Side-chain changes in a minibinder against a HEPN domain protein

Our target is an Apea-like HEPN domain-containing protein from Gammaproteobacteria, possibly just one domain of it. The site is almost entirely helical and mixes hydrophobic side chains with many acidic ones.

Here is the target: MTASEWLDRSLNHEDPMDSFSSCWIGFNNLYNNYPSNSERSSIRNFVDANVTEGDAEEIINLHDTEIAYFMSQAVINLRNSERDTQIDINAYNESDSFIAKLKSILMIAYQVRCNLVHGGKSPSRERDVELCRYSWPFVAELVDRYA

And here is our starting minibinder, 76 residues long: SISAQQILQIYRLGLKKQYFKIKSLLRSGKSDDEYKAKLKSAGTKFISILKEMIKFIKYIKKNGDSDENVEKFLSQ

Backbone model:
């Protein structure tokens, strides 16, 4: 199944968690072409290979609401609760490059995806649903542009 | 309770989903009656969501965006 077909599939889910999960599989198909020691590094390599500074600026400007949501509160790492996405929020705010900002946003979205596997440990299912609702439009844009 | 920001995000998601559905249908290259019906349905849903979003925005501009007012809008 292609990245575009996974995106199309995500359009038919009413549950934000299911919609985001389907869309992420599509995105995973894209960054799998840039293998590395970790998924985080593969995502960064995908961005470096495919996204121009102008594209990154446009994508960021189209998603100011989603980004504001991500930057308002760190996402806890459910596998290691001593870590969270505050480092990515800081990197976003300190970055001078739209490419670097885009990478920081995607590290947050990746943490949202990782936490779905560990949903039973989550302190707030309502927050998890909202994180997926705000993550889907951003990830969908990437799949749509680069599939 | 559900906030004005959450309702606006739900409307934006709905619009974006119909937009991608329209793009997917256009990319297929199909032109049969089933395809045309699906395309018309997606366009109709897009316009319906947009109308509801505009109605919501006008309502909260007039009444304020408190959670109480959002609930009143949704219950009408």
């Amino acid at each position: 199944m292609t990245a575009s077909e996974w995106l199309d599939r995500s359009l038919n889910h009413e549950d934000p968690m299911d919609s985001f999960s389907s869309c992420w599989i599509g995105f995973n198909n894209l960054y799998n072409n840039y293998p590395s020691n970790s998924e985080r590094s593969s995502i960064r390599n995908f961005v470096d290979a495919n996204v121009t500074e102008g594209d990154a600026e446009e994508i960021i400007n189209l998603h100011d609401t989603e980004i504001a949501y991500f930057m308002s509160q760190a996402v806890i790492n459910l596998r290691n609760s001593e870590r969270d996405t505050q480092i990515d929020i800081n990197a976003y705010n300190e970055s001078d490059s739209f490419i670097a900002k885009l990478k920081s946003i995607l590290m947050i979205a990746y943490q949202v995806r990782c936490n779905l596997v560990h949903g039973g440990k989550s302190p707030s299912r309502e927050r998890d649903v909202e994180l997926c609702r705000y993550s889907w439009p951003f990830v969908a844009e990437l799949v749509d542009r680069y599939a | 309770s559900i906030s004005a920001q959450q309702i606006l995000q739900i409307y934006r998601l709905g619009l974006k989903k119909q937009y991608f559905k329209i793009k997917s249908l256009l990319r297929s290259g199909k032109s049969d009656d089933e395809y045309k019906a699906k395309l018309k349905s997606a366009g109709t849903k897009f316009i319906s969501i947009l109308k509801e979003m505009i109605k919501f925005i006008k309502y909260i501009k007039k009444n304020g965006d408190s959670d109480e007012n959002v609930e009143k809008f949704l219950s009408q």

The binder meets the site with its first helix. Every structure and binding outcome here is computed rather than measured. We compare each candidate with the best design so far, which we call the parent, and the changes are always in the binder.

1. We begin with leucine in place of Arg12 and arginine in place of Leu13. Arg12 rests on the target's Thr65, and Leu13 on its Arg133, Trp136 and Pro137. Due to these changes, the predicted interaction is severely undermined, and we keep the starting design. No reliable pose emerges. A long, positive side chain beside the target's Arg133 may be unwelcome, but we cannot separate the two changes.

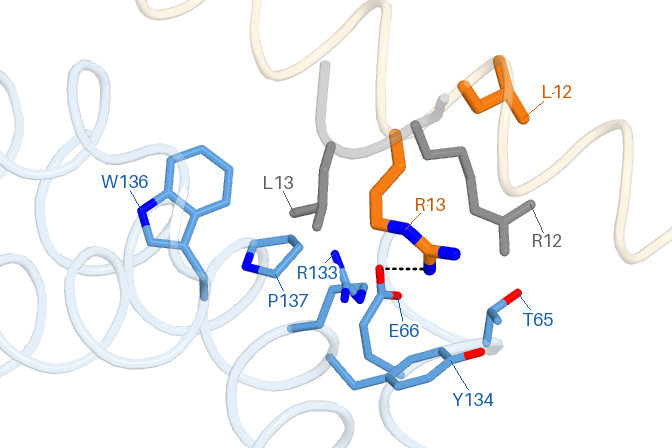
Leucine in place of Arg12 and arginine in place of Leu13, with old side chains gray, new ones orange, and target residues including Thr65, Arg133 and Trp136 blue. These views use one predicted model apiece and draw its polar contacts as dashes; a bond that most other predictions lack is treated as absent in the text.

2. Next come proline in place of Arg12, which touches the target's Thr65, and isoleucine in place of Lys17. That lysine lies against the target's Leu11 and Trp136 and hydrogen-bonds to its Ser19 and His13 backbone. Predicted binding strength seems far lower than for the parent, which stays. The binder cannot be placed with confidence. Proline may distort the helix, and isoleucine cannot supply lysine's hydrogen bonds, so either could be responsible.

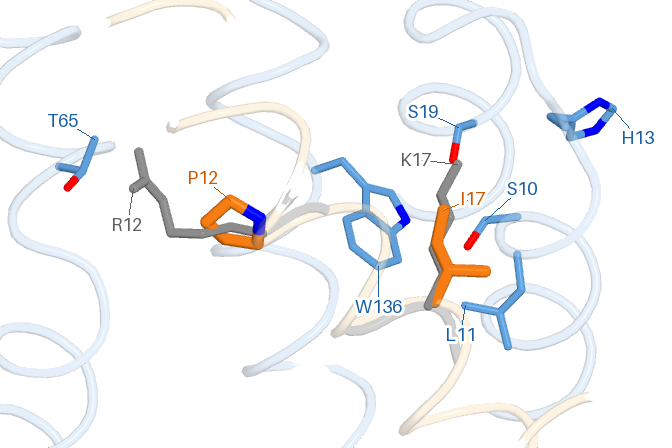
Proline in place of Arg12 and isoleucine in place of Lys17, overlaid on the parent's pose near target Leu11, His13, Thr65 and Trp136.

3. Now consider phenylalanine in place of Lys16. The lysine touches the target's Trp136 and Pro137, hydrogen-bonds to its His63 and Pro137 backbone, and forms a salt bridge with its Glu141. What this change does to predicted binding is improve it greatly, and this candidate becomes the parent. The ring gives up those polar links and sits against the target's His63, Trp136 and Pro137, a surface that probably suits an aromatic group better than a charge. The binder's Gln9 and Arg12 also gain hydrogen bonds to the target backbone, while its Lys17 loses the one to target Ser19.

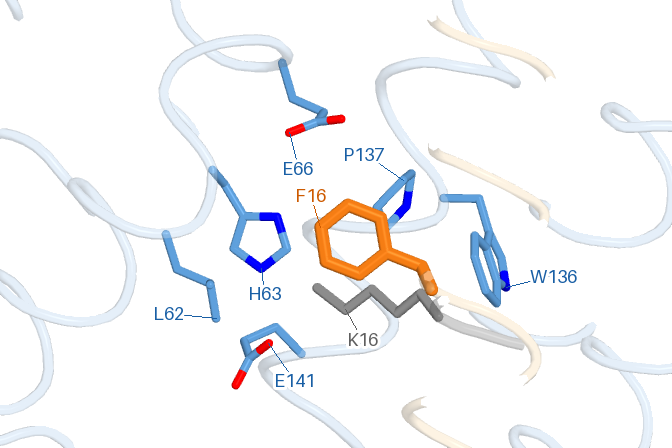
Phenylalanine in place of Lys16, beside target His63, Trp136, Pro137 and Glu141.

4. This candidate has aspartate in place of Arg12 and phenylalanine in place of Leu13. Arg12 now contacts the target's Leu62 and Thr65 and pairs with its Glu66, while Leu13 still meets its Arg133, Trp136 and Pro137. Under these changes, interaction is expected to be strongly disfavoured, so we drop both. Asp12 brings a negative charge near target Glu66, and Phe13 leaves target Pro137 for Pro16 and Ser19. Repulsion and excess bulk are both plausible causes.

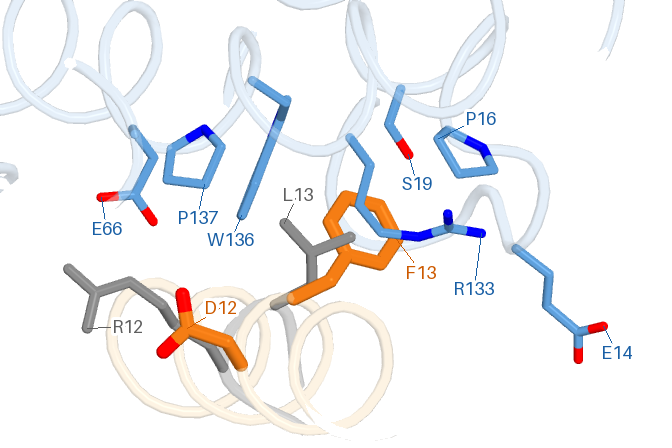
Aspartate in place of Arg12 and phenylalanine in place of Leu13, with target Pro16, Ser19, Glu66 and Trp136.

5. We turn to arginine in place of Phe20, whose ring spans the target's Leu11, Trp136, Ala140, Glu141 and Asp144. Due to this change, the modelled interaction is badly undermined, and the parent stands. The pose shifts, with arginine touching the target's Leu7 and Leu11 and forming salt bridges to its Asp8 and Asp144. Those charge pairs apparently cannot make up for the ring's broad packing.

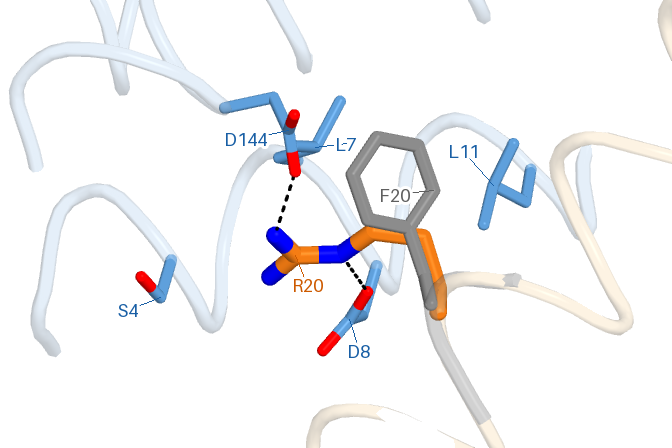
Arginine in place of Phe20, with the parent overlaid on the new pose near target Leu7, Asp8, Leu11 and Asp144.

6. Take arginine in place of Lys21 and leucine in place of Ser24. Lys21 only grazes the target's Leu11, and Ser24 hydrogen-bonds to its Asp8. Computed binding strength seems higher than for the parent, so both changes go forward. Arg21 lies against target Leu11 and hydrogen-bonds to Asn12, while Leu24 covers target Leu7 and Asp8. The binder's Arg27 adds a hydrogen bond to the backbone of target Asp144. Fuller contact probably helps, though neither change can take the credit alone.

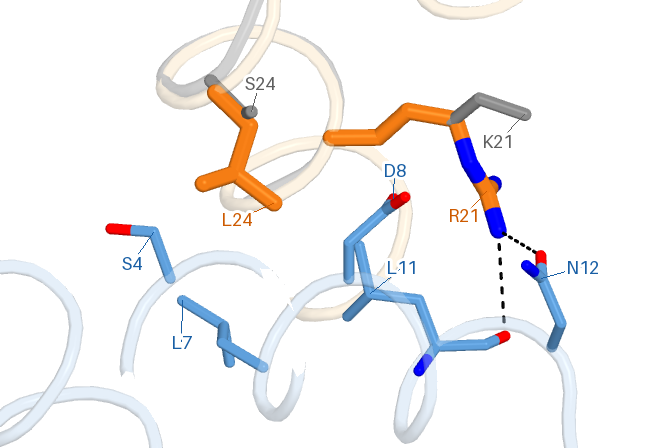
Arginine in place of Lys21 and leucine in place of Ser24, facing target Leu7, Asp8, Leu11 and Asn12.

7. Here we have valine in place of Leu13, which contacts the target's Arg133, Trp136 and Pro137. What valine does to modelled binding is improve it, giving us a new parent. It keeps target Arg133 and Trp136 but lets go of Pro137, and the binder's Gln9 gains packing against that arginine. A smaller side chain may let the helix settle more comfortably, which would fit the losses in candidates carrying arginine or phenylalanine here.

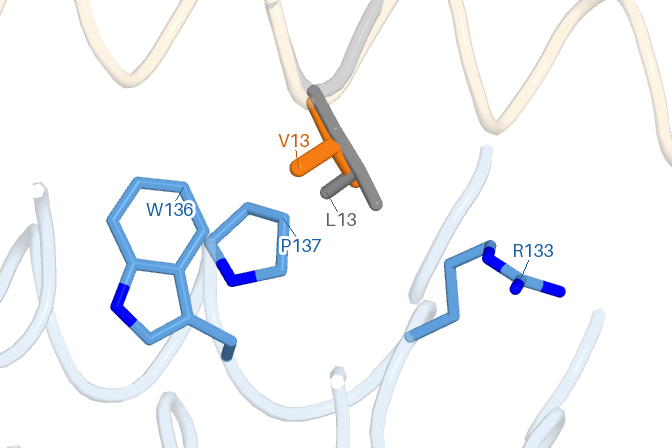
Valine in place of Leu13, next to target Arg133, Trp136 and Pro137.

8. Next is methionine in place of Ile10, which leans on the target's Arg133. Under this change, the predicted interaction is essentially unaffected, and we keep isoleucine. Methionine touches the same arginine, suggesting that either nonpolar side chain can supply this contact.

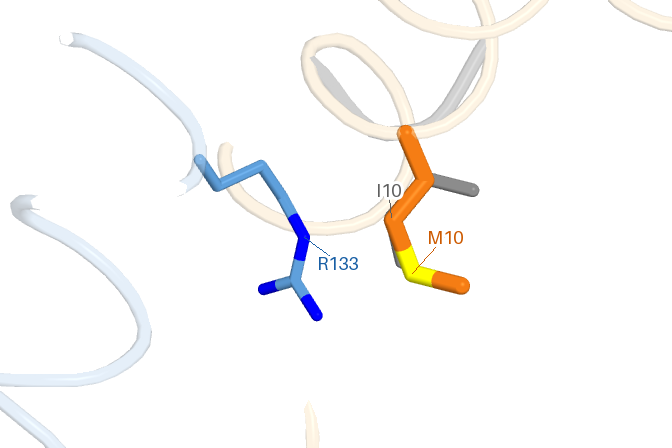
Methionine in place of Ile10, beside target Arg133.

9. Now we put leucine in place of Ile7 and lysine in place of Leu24. Ile7 has no lasting contact with the target, while Leu24 meets its Leu7 and Asp8. These changes leave the computed interaction undisturbed, and neither is kept. Leu7 of the binder likewise finds no steady partner. Lys24 hydrogen-bonds to target Ser4 and forms a salt bridge with Asp8, and the binder's Arg12 gains one with target Asp64. Polar contacts may be compensating for lost hydrophobic packing.

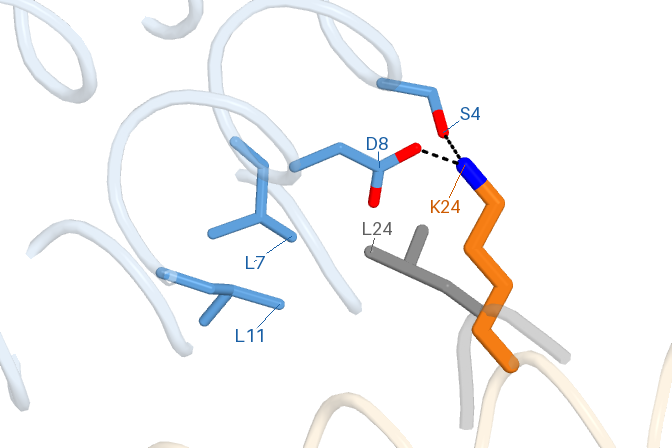
Lysine in place of Leu24, among target Ser4, Leu7, Asp8 and Leu11.

10. Consider phenylalanine in place of Gln9 and methionine in place of Phe20. Gln9 hydrogen-bonds to the target's Glu66 and Arg133 backbone, and Phe20 covers the patch around its Trp136 and Ala140. Predicted binding strength seems far lower than for the parent, which we retain. Phe9 touches target Thr65, Glu66 and Tyr134 without those hydrogen bonds. Met20 reaches target Leu7, Leu11 and Asp144 but misses Trp136 and Ala140. The binder's Gln6, Ile10 and Arg12 lose packing too, so either change may be unsettling the helix's fit.

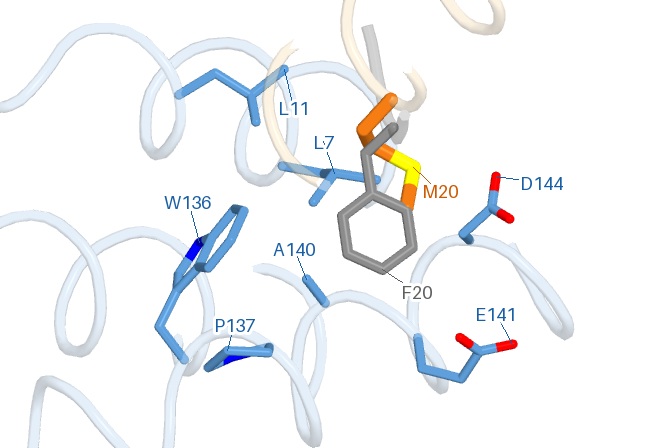
Methionine in place of Phe20, with target Leu7, Leu11, Trp136, Ala140 and Asp144.

11. This candidate carries asparagine in place of Gln6 and lysine in place of Arg21. Gln6 hydrogen-bonds to the target's Glu130, and Arg21 to its Asn12 and Leu11 backbone. What the pair does to predicted binding is essentially nothing, so the parent stays. Asn6 bonds to both Glu130 and Tyr134 on the target, while Lys21 only brushes its Leu11 and Asn12. The effects may cancel, or both may be small.

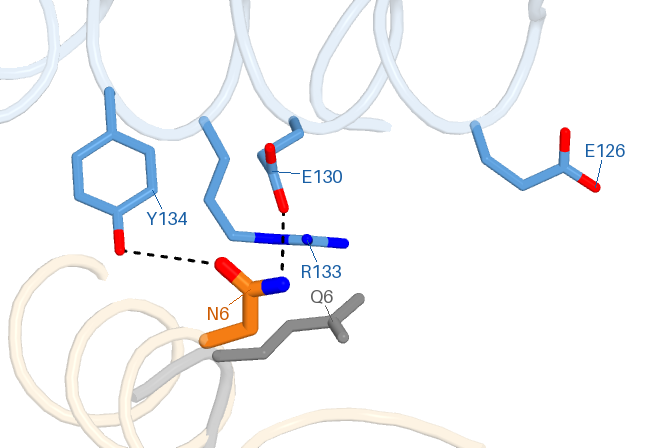
Asparagine in place of Gln6, near target Glu130, Arg133 and Tyr134.

12. Lysine in place of Arg21 returns, now with phenylalanine in place of Tyr19. The arginine holds the target's Leu11 and Asn12, and the tyrosine has no consistent partner. Under these changes, interaction is expected to be unaffected, and we carry neither forward. This time Lys21 rests on target Leu11 and pairs with Asp8. Either long, basic side chain seems acceptable here.

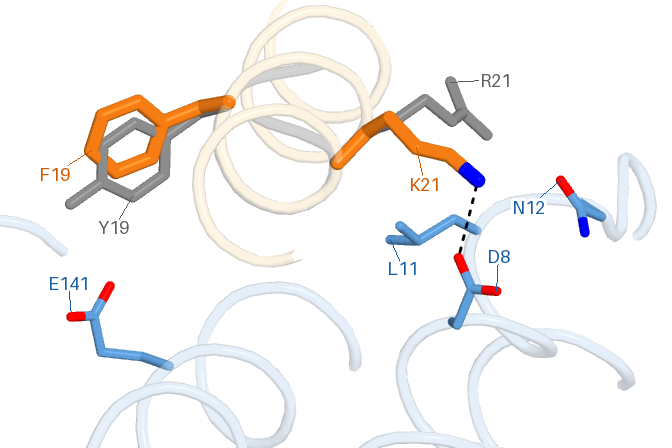
Phenylalanine in place of Tyr19 and lysine in place of Arg21, with target Asp8, Leu11, Asn12 and Glu141.

13. We move to glutamate in place of Gln5, which just skims the target's Tyr69 and Tyr134. With this change, the modelled interaction is undisturbed, and glutamine stays. Glutamate makes only glancing contact with target Tyr134, so the position is probably too peripheral for the charge to matter.

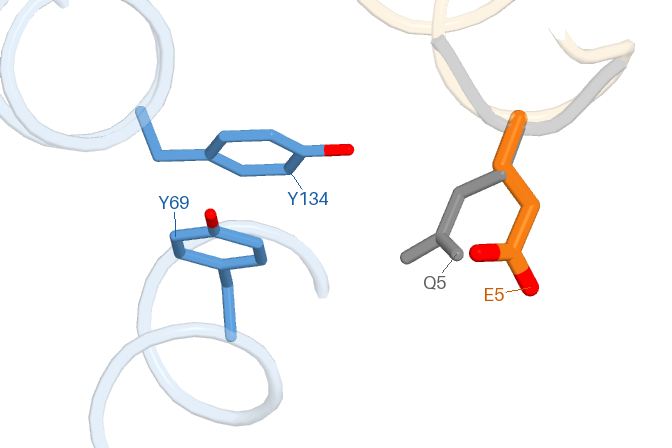
Glutamate in place of Gln5, near target Tyr69 and Tyr134.

14. Now take tyrosine in place of Ile10 and asparagine in place of Leu24. Ile10 sits against the target's Arg133, and Leu24 against its Leu7 and Asp8. Computed binding strength seems lower than for the parent, so we set both aside. Tyr10 hardly meets target Arg133, and Asn24 makes only faint contacts around target Leu7 and Asp8. Looser packing at either position could explain this, and asparagine, unlike lysine, offers no salt bridge in return.

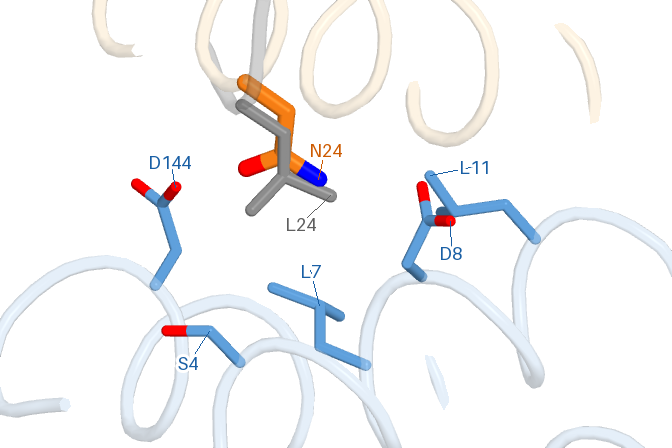
Asparagine in place of Leu24, with target Leu7, Asp8, Leu11 and Asp144.

15. Here is tryptophan in place of Lys17, which runs along the target's Leu11 and Trp136 and hydrogen-bonds to its His13 backbone. What tryptophan does to predicted binding is reduce it sharply, and lysine stays. There is no dependable pose from which to read new contacts. The candidate with isoleucine here also fared poorly, so the spot probably suits a slender chain with a hydrogen-bonding tip.

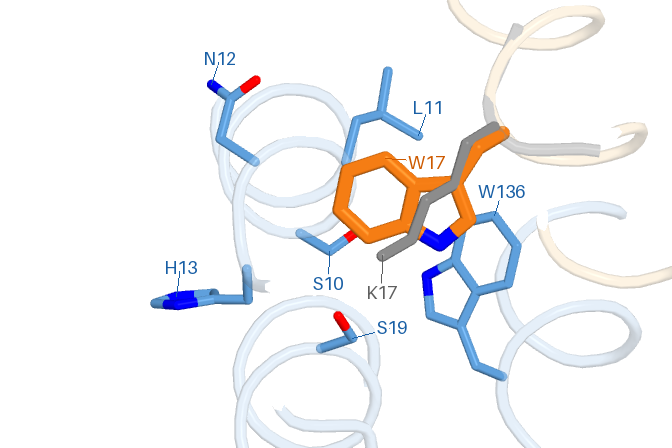
Tryptophan in place of Lys17, overlaid on the parent's pose near target Leu11, His13, Ser19 and Trp136.

16. We come to lysine in place of Gln6 and asparagine in place of Phe20. Gln6 bonds to the target's Glu130, and Phe20 stretches from its Leu11 and Trp136 to Asp144. Under these changes, interaction is predicted to be disfavoured, and the parent stands. Lys6 forms a salt bridge with target Glu130 but also approaches the positive Arg133, while Asn20 keeps only target Leu11. Losing the ring is a likely cause, in line with the other replacements there, though repulsion may contribute.

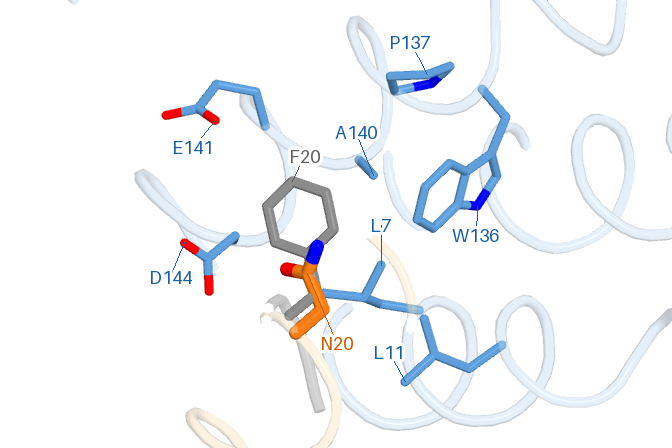
Asparagine in place of Phe20, facing target Leu11, Trp136, Ala140 and Asp144.

Our best design overall is candidate 7, predicted to bind far better than the start. It has valine in place of Leu13, phenylalanine in place of Lys16, arginine in place of Lys21 and leucine in place of Ser24.

Here is its sequence: SISAQQILQIYRVGLFKQYFRIKLLLRSGKSDDEYKAKLKSAGTKFISILKEMIKFIKYIKKNGDSDENVEKFLSQ

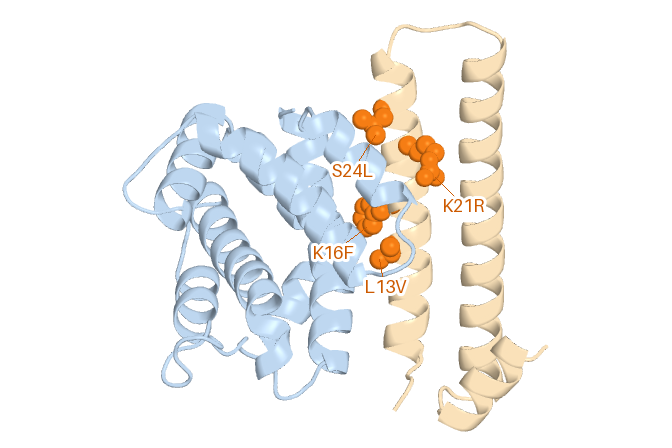
The whole final complex, with the target pale blue, the binder pale orange, and side chains that differ from the start as orange spheres.

So what does this target want from a binder? The predictions favour a helix that presents two aromatic rings, Phe16 and Phe20, to the surface around the target's Trp136. Beside them they favour a compact hydrophobic residue at binder position 13, and Lys17 reaching the backbone of target His13.

Around that core, the favoured design has Gln9 and Arg12 engaging target Glu66, and Lys23 and Arg27 pairing with target Asp144, though no candidate tests these contacts alone. The binder's edges look more forgiving, accepting isoleucine or methionine at 10, arginine or lysine at 21, and leucine or lysine at 24.

The predictions argue most directly against tryptophan at 17 and against giving up the ring at 20, even for new salt bridges. With less certainty, because these changes come in pairs, they also discourage large side chains at 13, proline or an acid at 12, and losing the hydrogen bonds at 9.